# Reading a minibinder's interface, one substitution at a time

The target was a DUF1311 domain-containing protein from Pseudomonas.

Target sequence: MNITKKALIFLLPATLWSIASDAYALDCENIIASAQIDACAKSKKESTDKTLNEIYKKLIIRIKEQYAPDPEMGERYLSKLKNSQRAWITLRDANCELESFLADPSSPAHETLTNNCITKMSRERSAYLDQTQP

Starting minibinder sequence: MTRPLTIDEKDTIIALGGHLFENPDAARRVLGNPALRERVASAFRQVIAEEPPDSFLAREARRYLANVES

In silico complex, binder last:
């Protein structure tokens, strides 16, 4: 009666999350390393995209409320707003290709230049939509 | 007189500078053009003027400016 037990080697799954801890204290007002420049550009782009989307959605609601007595006119306004936003997205992307032109397209620098351009344009668009009086 | 740079504009200038510093082919294409070289050099000088001298952005701008002017 010979019992040979092979020990199963369990790989610990806990090693993948240690890399994220180096970025958890992102201070974009006080840059001390190149990686912060890239992380801050991405973070600001994501935040300003979210803010613009929230402002756009609120504007849609405001238009529907204001034109409730004439919903057909409200839908015509919303159709024009949708066309305006789509044209702005096309302009944003084309403009930000110009602003990132000097960095090679596959480089981290190109992404950062693009993200900072998008951030700038999204803030301007948000201000424009906030001031809109339908 | 130039208007002060925002922090995002300073970050953009340093990101481009780092790209050119680390990529000789990109540097040759950009810095080989006298107008682009002067525009890039002028941007680094503005970062140096506006940032504290021992800040990361000022140190990088000085390093990149030296590369542009070599």
């Amino acid at each position: 009666m010979n019992i040979t037990k092979k020990a199963l080697i369990f790989l610990l799954p806990a090693t993948l999350w240690s890399i994220a801890s180096d970025a958890y204290a992102l201070d974009c007002e006080n840059i001390i390393a190149s990686a912060q420049i890239d992380a801050c550009a991405k973070s600001k782009k994501e935040s300003t995209d979210k803010t613009l989307n929230e402002i756009y959605k609120k504007l849609i609601i405001r238009i529907k409320e204001q034109y409730a007595p004439d919903p057909e006119m409200g839908e015509r306004y919303l159709s024009k707003l949708k066309n305006s936003q789509r044209a702005w997205i096309t302009l944003r992307d084309a403009n930000c290709e110009l602003e990132s032109f000097l960095a090679d397209p596959s480089s981290p620098a190109h992404e950062t230049l693009t993200n900072n351009c998008i951030t700038k344009m999204s803030r301007e668009r948000s201000a424009y939509l906030d001031q809109t009086q339908p | 007189m130039t208007r002060p740079l925002t922090i995002d504009e300073k970050d953009t200038i340093i990101a481009l500078g780092g790209h050119l510093f680390e990529n000789p082919d990109a540097a040759r294409r950009v810095l080989g053009n006298p107008a682009l070289r002067e525009r890039v050099a002028s941007a680094f000088r503005q970062v140096i003027a506006e940032e504290p001298p021992d800040s990361f952005l000022a140190r990088e701008a000085r390093r990149y400016l030296a590369n542009v002017e070599s």

Every structure here was predicted, and every binding outcome was computed from those structures rather than measured.

## Helix 1 and the loop before it

The first mutant carried G18R, and its predicted binding to the target improved. G18, in the binder's first helix, had no side chain and made no consistent contact, whereas arginine reached across to lie against target S34. Binder L36 also came into contact with target L102. The added reach may explain the gain, as may replacing a flexible glycine with a residue better suited to a helix. G18R was carried forward.

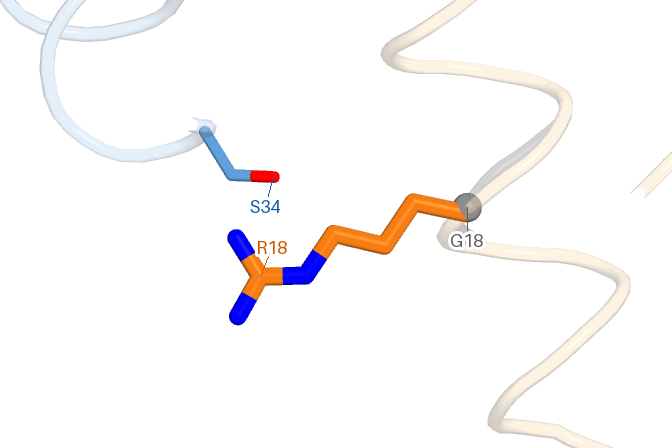
G18R beside target S34, with the old residue in gray, the new side chain in orange and the target in blue. The close-ups each come from a single predicted structure, whose polar contacts are dashed; a bond that most other predictions lack is treated as absent in the text.

With T2K added, the modelled grip on the target was no tighter or looser than before. Position 2 lay in the loop leading into helix 1, and neither threonine nor lysine kept a contact with the target, so the new positive charge had no evident partner there. The best design so far retained T2.

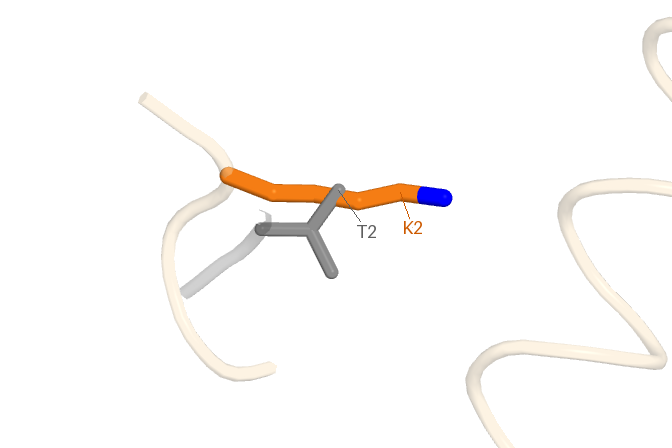
T2K in the binder's opening loop, with no target residue near enough to be drawn.

T12S, in helix 1, was predicted to enhance affinity. Serine kept both of threonine's interactions, resting against target L113 and hydrogen bonding to target N116. Nearby, binder D8 gained a backbone hydrogen bond with that same asparagine, and binder L16 reached target A103. Serine has threonine's hydroxyl without its methyl branch, and losing the branch may have let the helix settle more comfortably. T12S joined G18R in the best design so far.

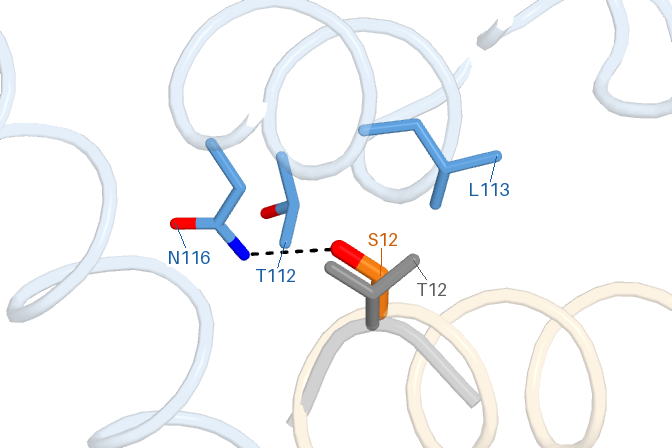
T12S among target T112, L113 and N116.

With R18P, the computed association deteriorated sharply. Proline gave up arginine's contact with target S34, and the damage spread: binder L16 parted from target A103, and binder H19 lost a hydrogen bond to target D104. Proline cannot donate the backbone hydrogen bond that a helix relies on, so local distortion plausibly compounded the loss of the long side chain. R18 stayed.

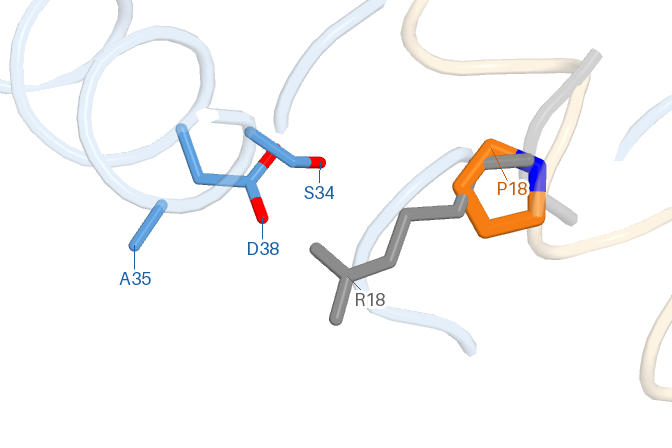
R18P opposite target S34, A35 and D38.

Predicted binding after S12W deteriorated greatly. Serine had fitted against target L113 and N116, but the tryptophan mutant could not be placed reliably on the target, leaving no new contacts to interpret. A reasonable inference is that the bulky indole ring found no room where a small polar group had been. S12 was retained.

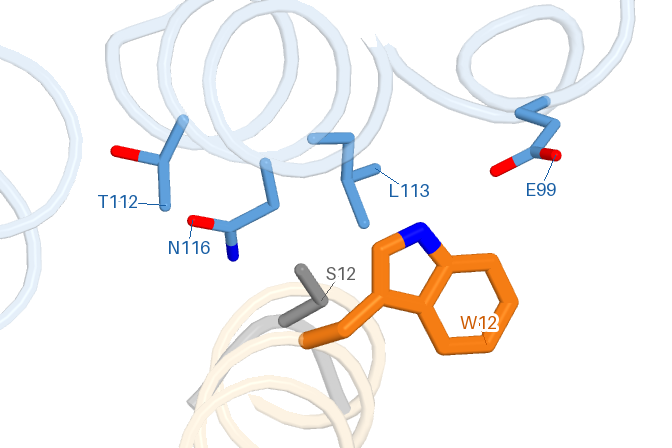
S12W with target E99, T112, L113 and N116.

## The target-facing sides of helices 4 and 1

The Y64L mutant's predicted grip was looser than that of the best design so far. Y64, in helix 4, only grazed target S34, and leucine made no lasting contact at all. So marginal a contact does not readily explain the decline. The aromatic ring may have helped support the binder's own fold, and it was left in place.

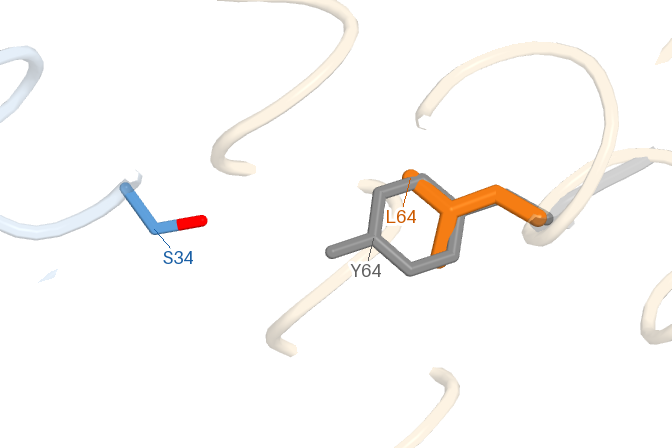
Y64L near target S34.

D8Y, in helix 1, was computed to reduce affinity. Aspartate had formed salt bridges with target K44 and R123. Tyrosine lay against target K44, N116, T119 and R123 and hydrogen bonded to the last of these, while binder R18 gained a hydrogen bond to the backbone of target S34. Apparently this broader contact could not replace a negative charge paired with two positive side chains. Touching more of a target need not mean suiting it better, and D8 was kept.

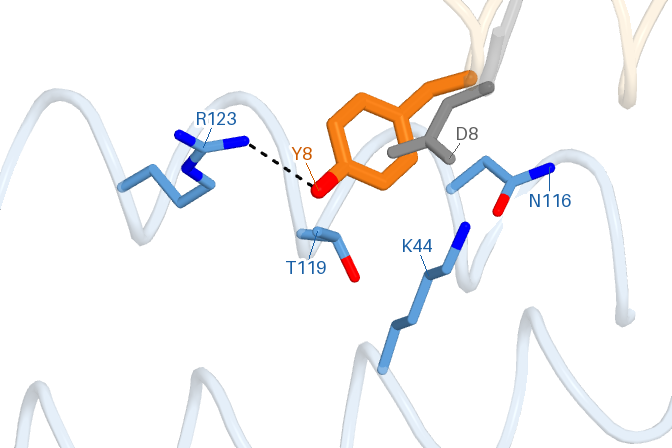
D8Y among target K44, N116, T119 and R123.

With S12N, the modelled association seemed to hold. Asparagine preserved the contact with target L113 and the hydrogen bond to target N116, and also rested against the latter. Binder A15 gained a contact with target A109, but binder D8 lost its backbone hydrogen bond with target N116 and its salt bridge to target R123. These gains and losses may have cancelled. A modestly larger polar residue was thus tolerated, though the best design so far kept serine.

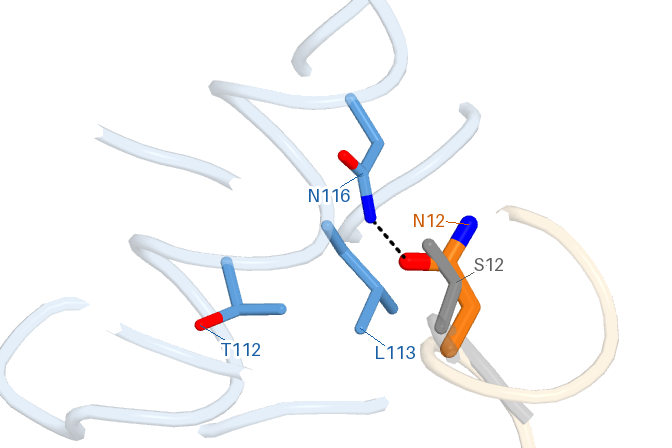
S12N beside target T112, L113 and N116.

Predicted binding deteriorated after F56I, in helix 4. Phenylalanine had spanned target I31, I32, A33 and S34, whereas isoleucine covered the first three and fell short of the serine. Binder E60 now touched target S34 and binder R18 hydrogen bonded to its backbone, without making up the difference. Both side chains are hydrophobic, so this largely nonpolar stretch probably preferred the breadth of a flat ring. F56 remained.

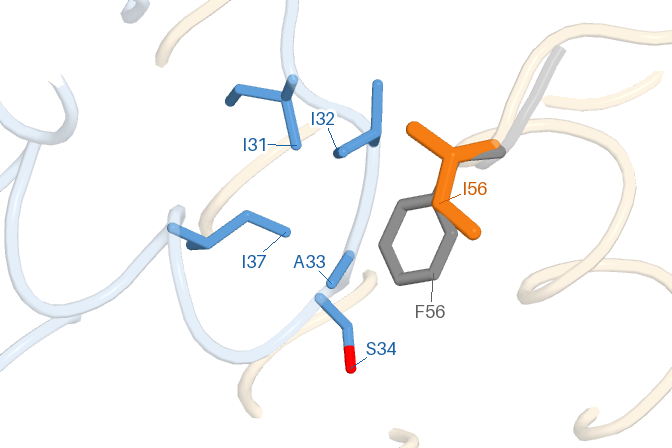
F56I against target I31, I32, A33, S34 and I37.

## Around target D104 and the I31–S34 stretch

The H19Y mutant's computed grip was about as tight as before. In helix 1, histidine had contacted target A103, D104 and A109, hydrogen bonding to both the backbone and the side chain of the aspartate. Tyrosine kept that packing and the backbone bond, and added target S107. Binder R18 switched from resting on target S34 to hydrogen bonding with it, while binder L16 left target A103 and binder R29 lost its salt bridge to target D104. One polar ring could seemingly stand in for another, but with no net gain H19 stayed.

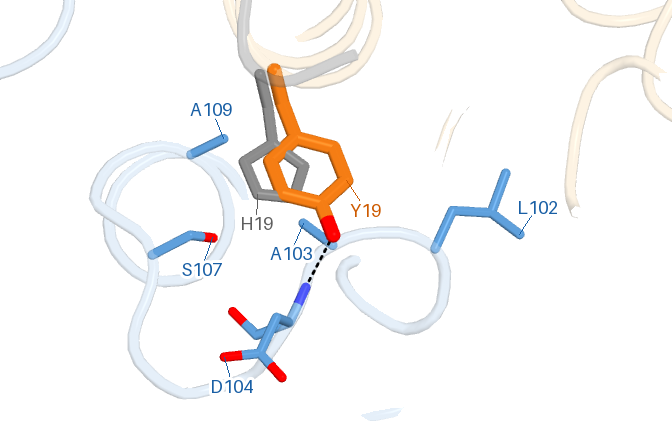
H19Y with target L102, A103, D104, S107 and A109.

E60Q, in helix 4, was predicted to be neutral for affinity. Glutamate had only brushed target S34, and the similarly sized glutamine held no regular contact. The charge at this peripheral position appeared to matter little, and the substitution was not adopted.

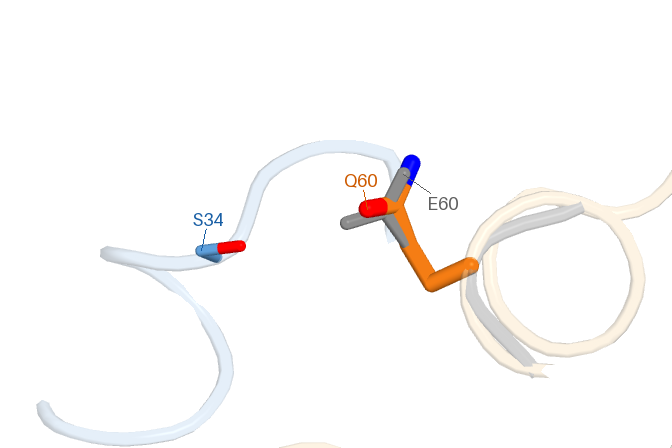
E60Q near target S34.

With R18Q, the predicted association deteriorated severely. Arginine had lain against target S34, but the glutamine mutant gave no trustworthy bound arrangement. Glutamine is comfortable in helices, so the backbone distortion suggested for proline was unlikely to apply here. Arginine's length, its positive charge or both probably mattered, and it was retained.

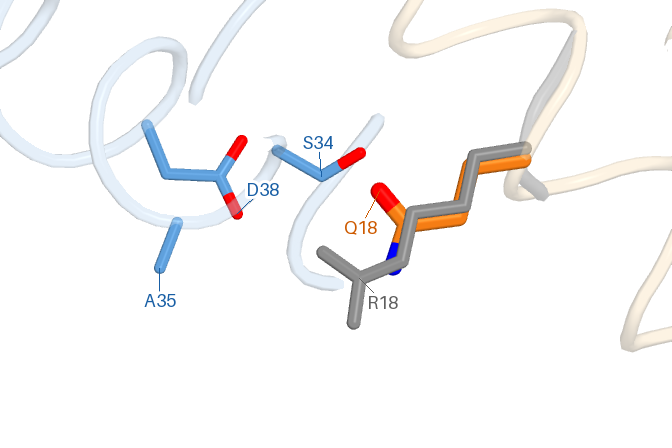
R18Q laid onto the earlier design's pose, beside target S34, A35 and D38.

Modelled binding after F56E deteriorated greatly. Glutamate still touched target I31 and I32 but lost target A33 and S34, while binder R18 traded its packing against that serine for a hydrogen bond to its backbone. Besides covering less surface, the substitution placed a charge next to hydrophobic side chains, where shedding water would be costly. That may be why it fared worse than isoleucine, and it too was dropped.

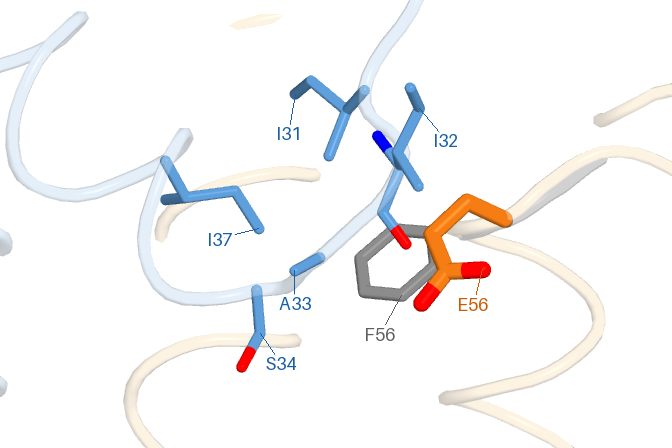
F56E facing target I31, I32, A33, S34 and I37.

The R29N mutant's predicted grip was neither tighter nor looser. Arginine, in helix 2, had formed a salt bridge with target D104, whereas asparagine made no persistent contact. Binder L16 and L36 also lost their respective contacts with target A103 and L102, while binder R18 gained a hydrogen bond to the backbone of target S34. As H19Y had suggested, this salt bridge seemed dispensable. The best design so far nevertheless kept R29, since nothing was gained.

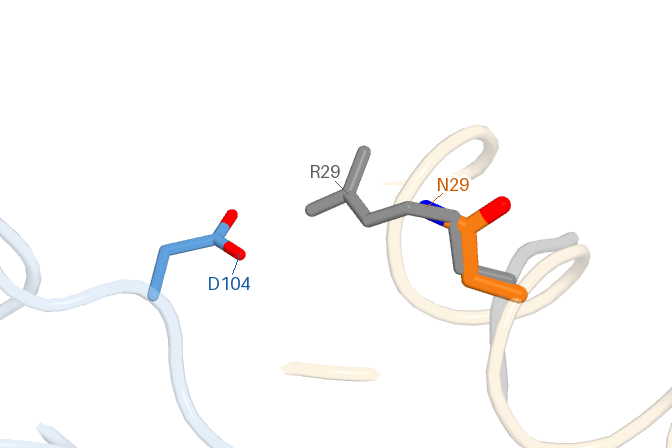
R29N beside target D104.

F56N was computed to reduce affinity by a large margin. Of the stretch that phenylalanine had covered, asparagine touched only target I32, hydrogen bonding to its backbone. Binder R18 gained a bond to the backbone of target S34, and binder L16 lost target A103. Because asparagine is uncharged, charge alone could not account for the poor results at position 56. Lost hydrophobic coverage was the likelier common cause, and phenylalanine stayed.

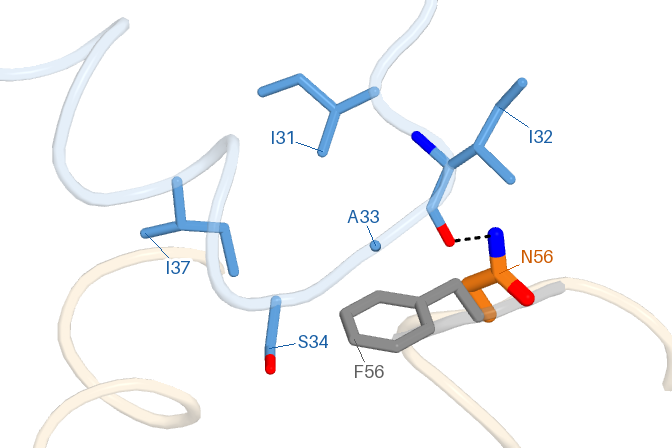
F56N alongside target I31, I32, A33, S34 and I37.

With H19L, the modelled association deteriorated steeply. Leucine still lay against target A103 and A109 but lost all of histidine's interactions with target D104, and binder L16 slipped from target A103. The comparison with tyrosine is useful: that ring kept the hydrogen bond to the aspartate's backbone and was tolerated, while leucine's side chain could offer none. This pointed to the bond as important, although ring shape may also have counted. H19 was kept.

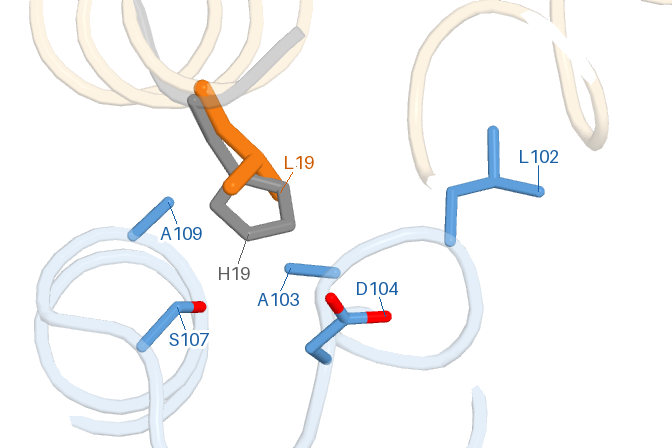
H19L with target L102, A103, D104, S107 and A109.

## Helix 1 beside target I37

Predicted binding improved after D11A. Aspartate and alanine both rested against target I37, but a methyl group is a more natural neighbor for isoleucine than a carboxylate is. Binder I7 gained a contact with target I31, and binder R18 exchanged its packing on target S34 for hydrogen bonds to that residue's backbone and side chain. Removing a charge that formed no salt bridge with the target may have let helix 1 seat better. D11A was carried forward.

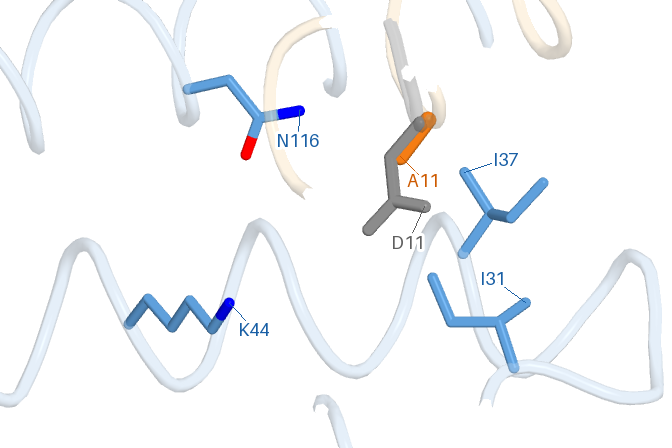
D11A among target I31, I37, K44 and N116.

## The interface as a whole

The best design overall combined D11A, T12S and G18R. It was predicted to bind far better than the starting design, and its interface was modelled with confidence.

Final minibinder sequence: MTRPLTIDEKASIIALGRHLFENPDAARRVLGNPALRERVASAFRQVIAEEPPDSFLAREARRYLANVES

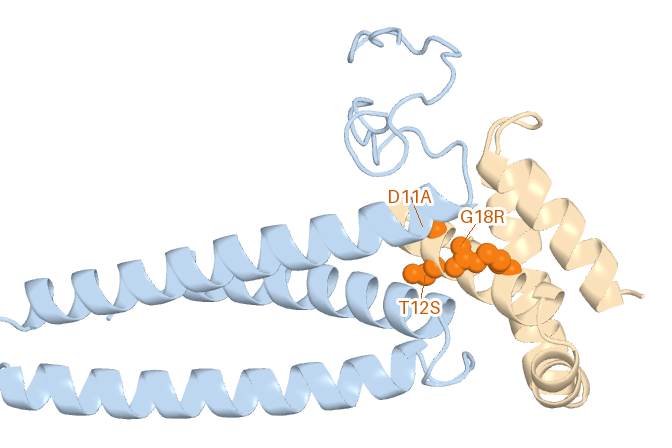
The final complex, with the target in pale blue, the binder in pale orange and the side chains changed by D11A, T12S and G18R as orange spheres.

The predictions favored a binder whose first helix carried most of the interface, with each side chain matched to the chemistry opposite it. Position 8 did better with aspartate, facing target K44 and R123, and position 11 with a small nonpolar residue against target I37. Position 12 suited a compact hydrogen-bonding partner for target N116, either serine or asparagine. Position 18 favored arginine, which in the final model hydrogen bonded to target S34 and formed a salt bridge with target D38. Position 19 called for a polar ring, histidine or tyrosine, able to bond to the backbone of target D104.

Beyond that helix, the predictions favored a broad hydrophobic ring at binder position 56, spanning target I31 to S34, and tyrosine over leucine at position 64. Binder I7, I14, A15, L16, V30 and L36 supplied further nonpolar contacts, though none was varied, while positions 2, 29 and 60 tolerated the substitutions tried. The changes to avoid, by these predictions, were trading the charge at position 8 for bulk, crowding position 12, putting proline or glutamine at 18, removing the hydrogen-bonding ring at 19, and making position 56 smaller or, above all, polar.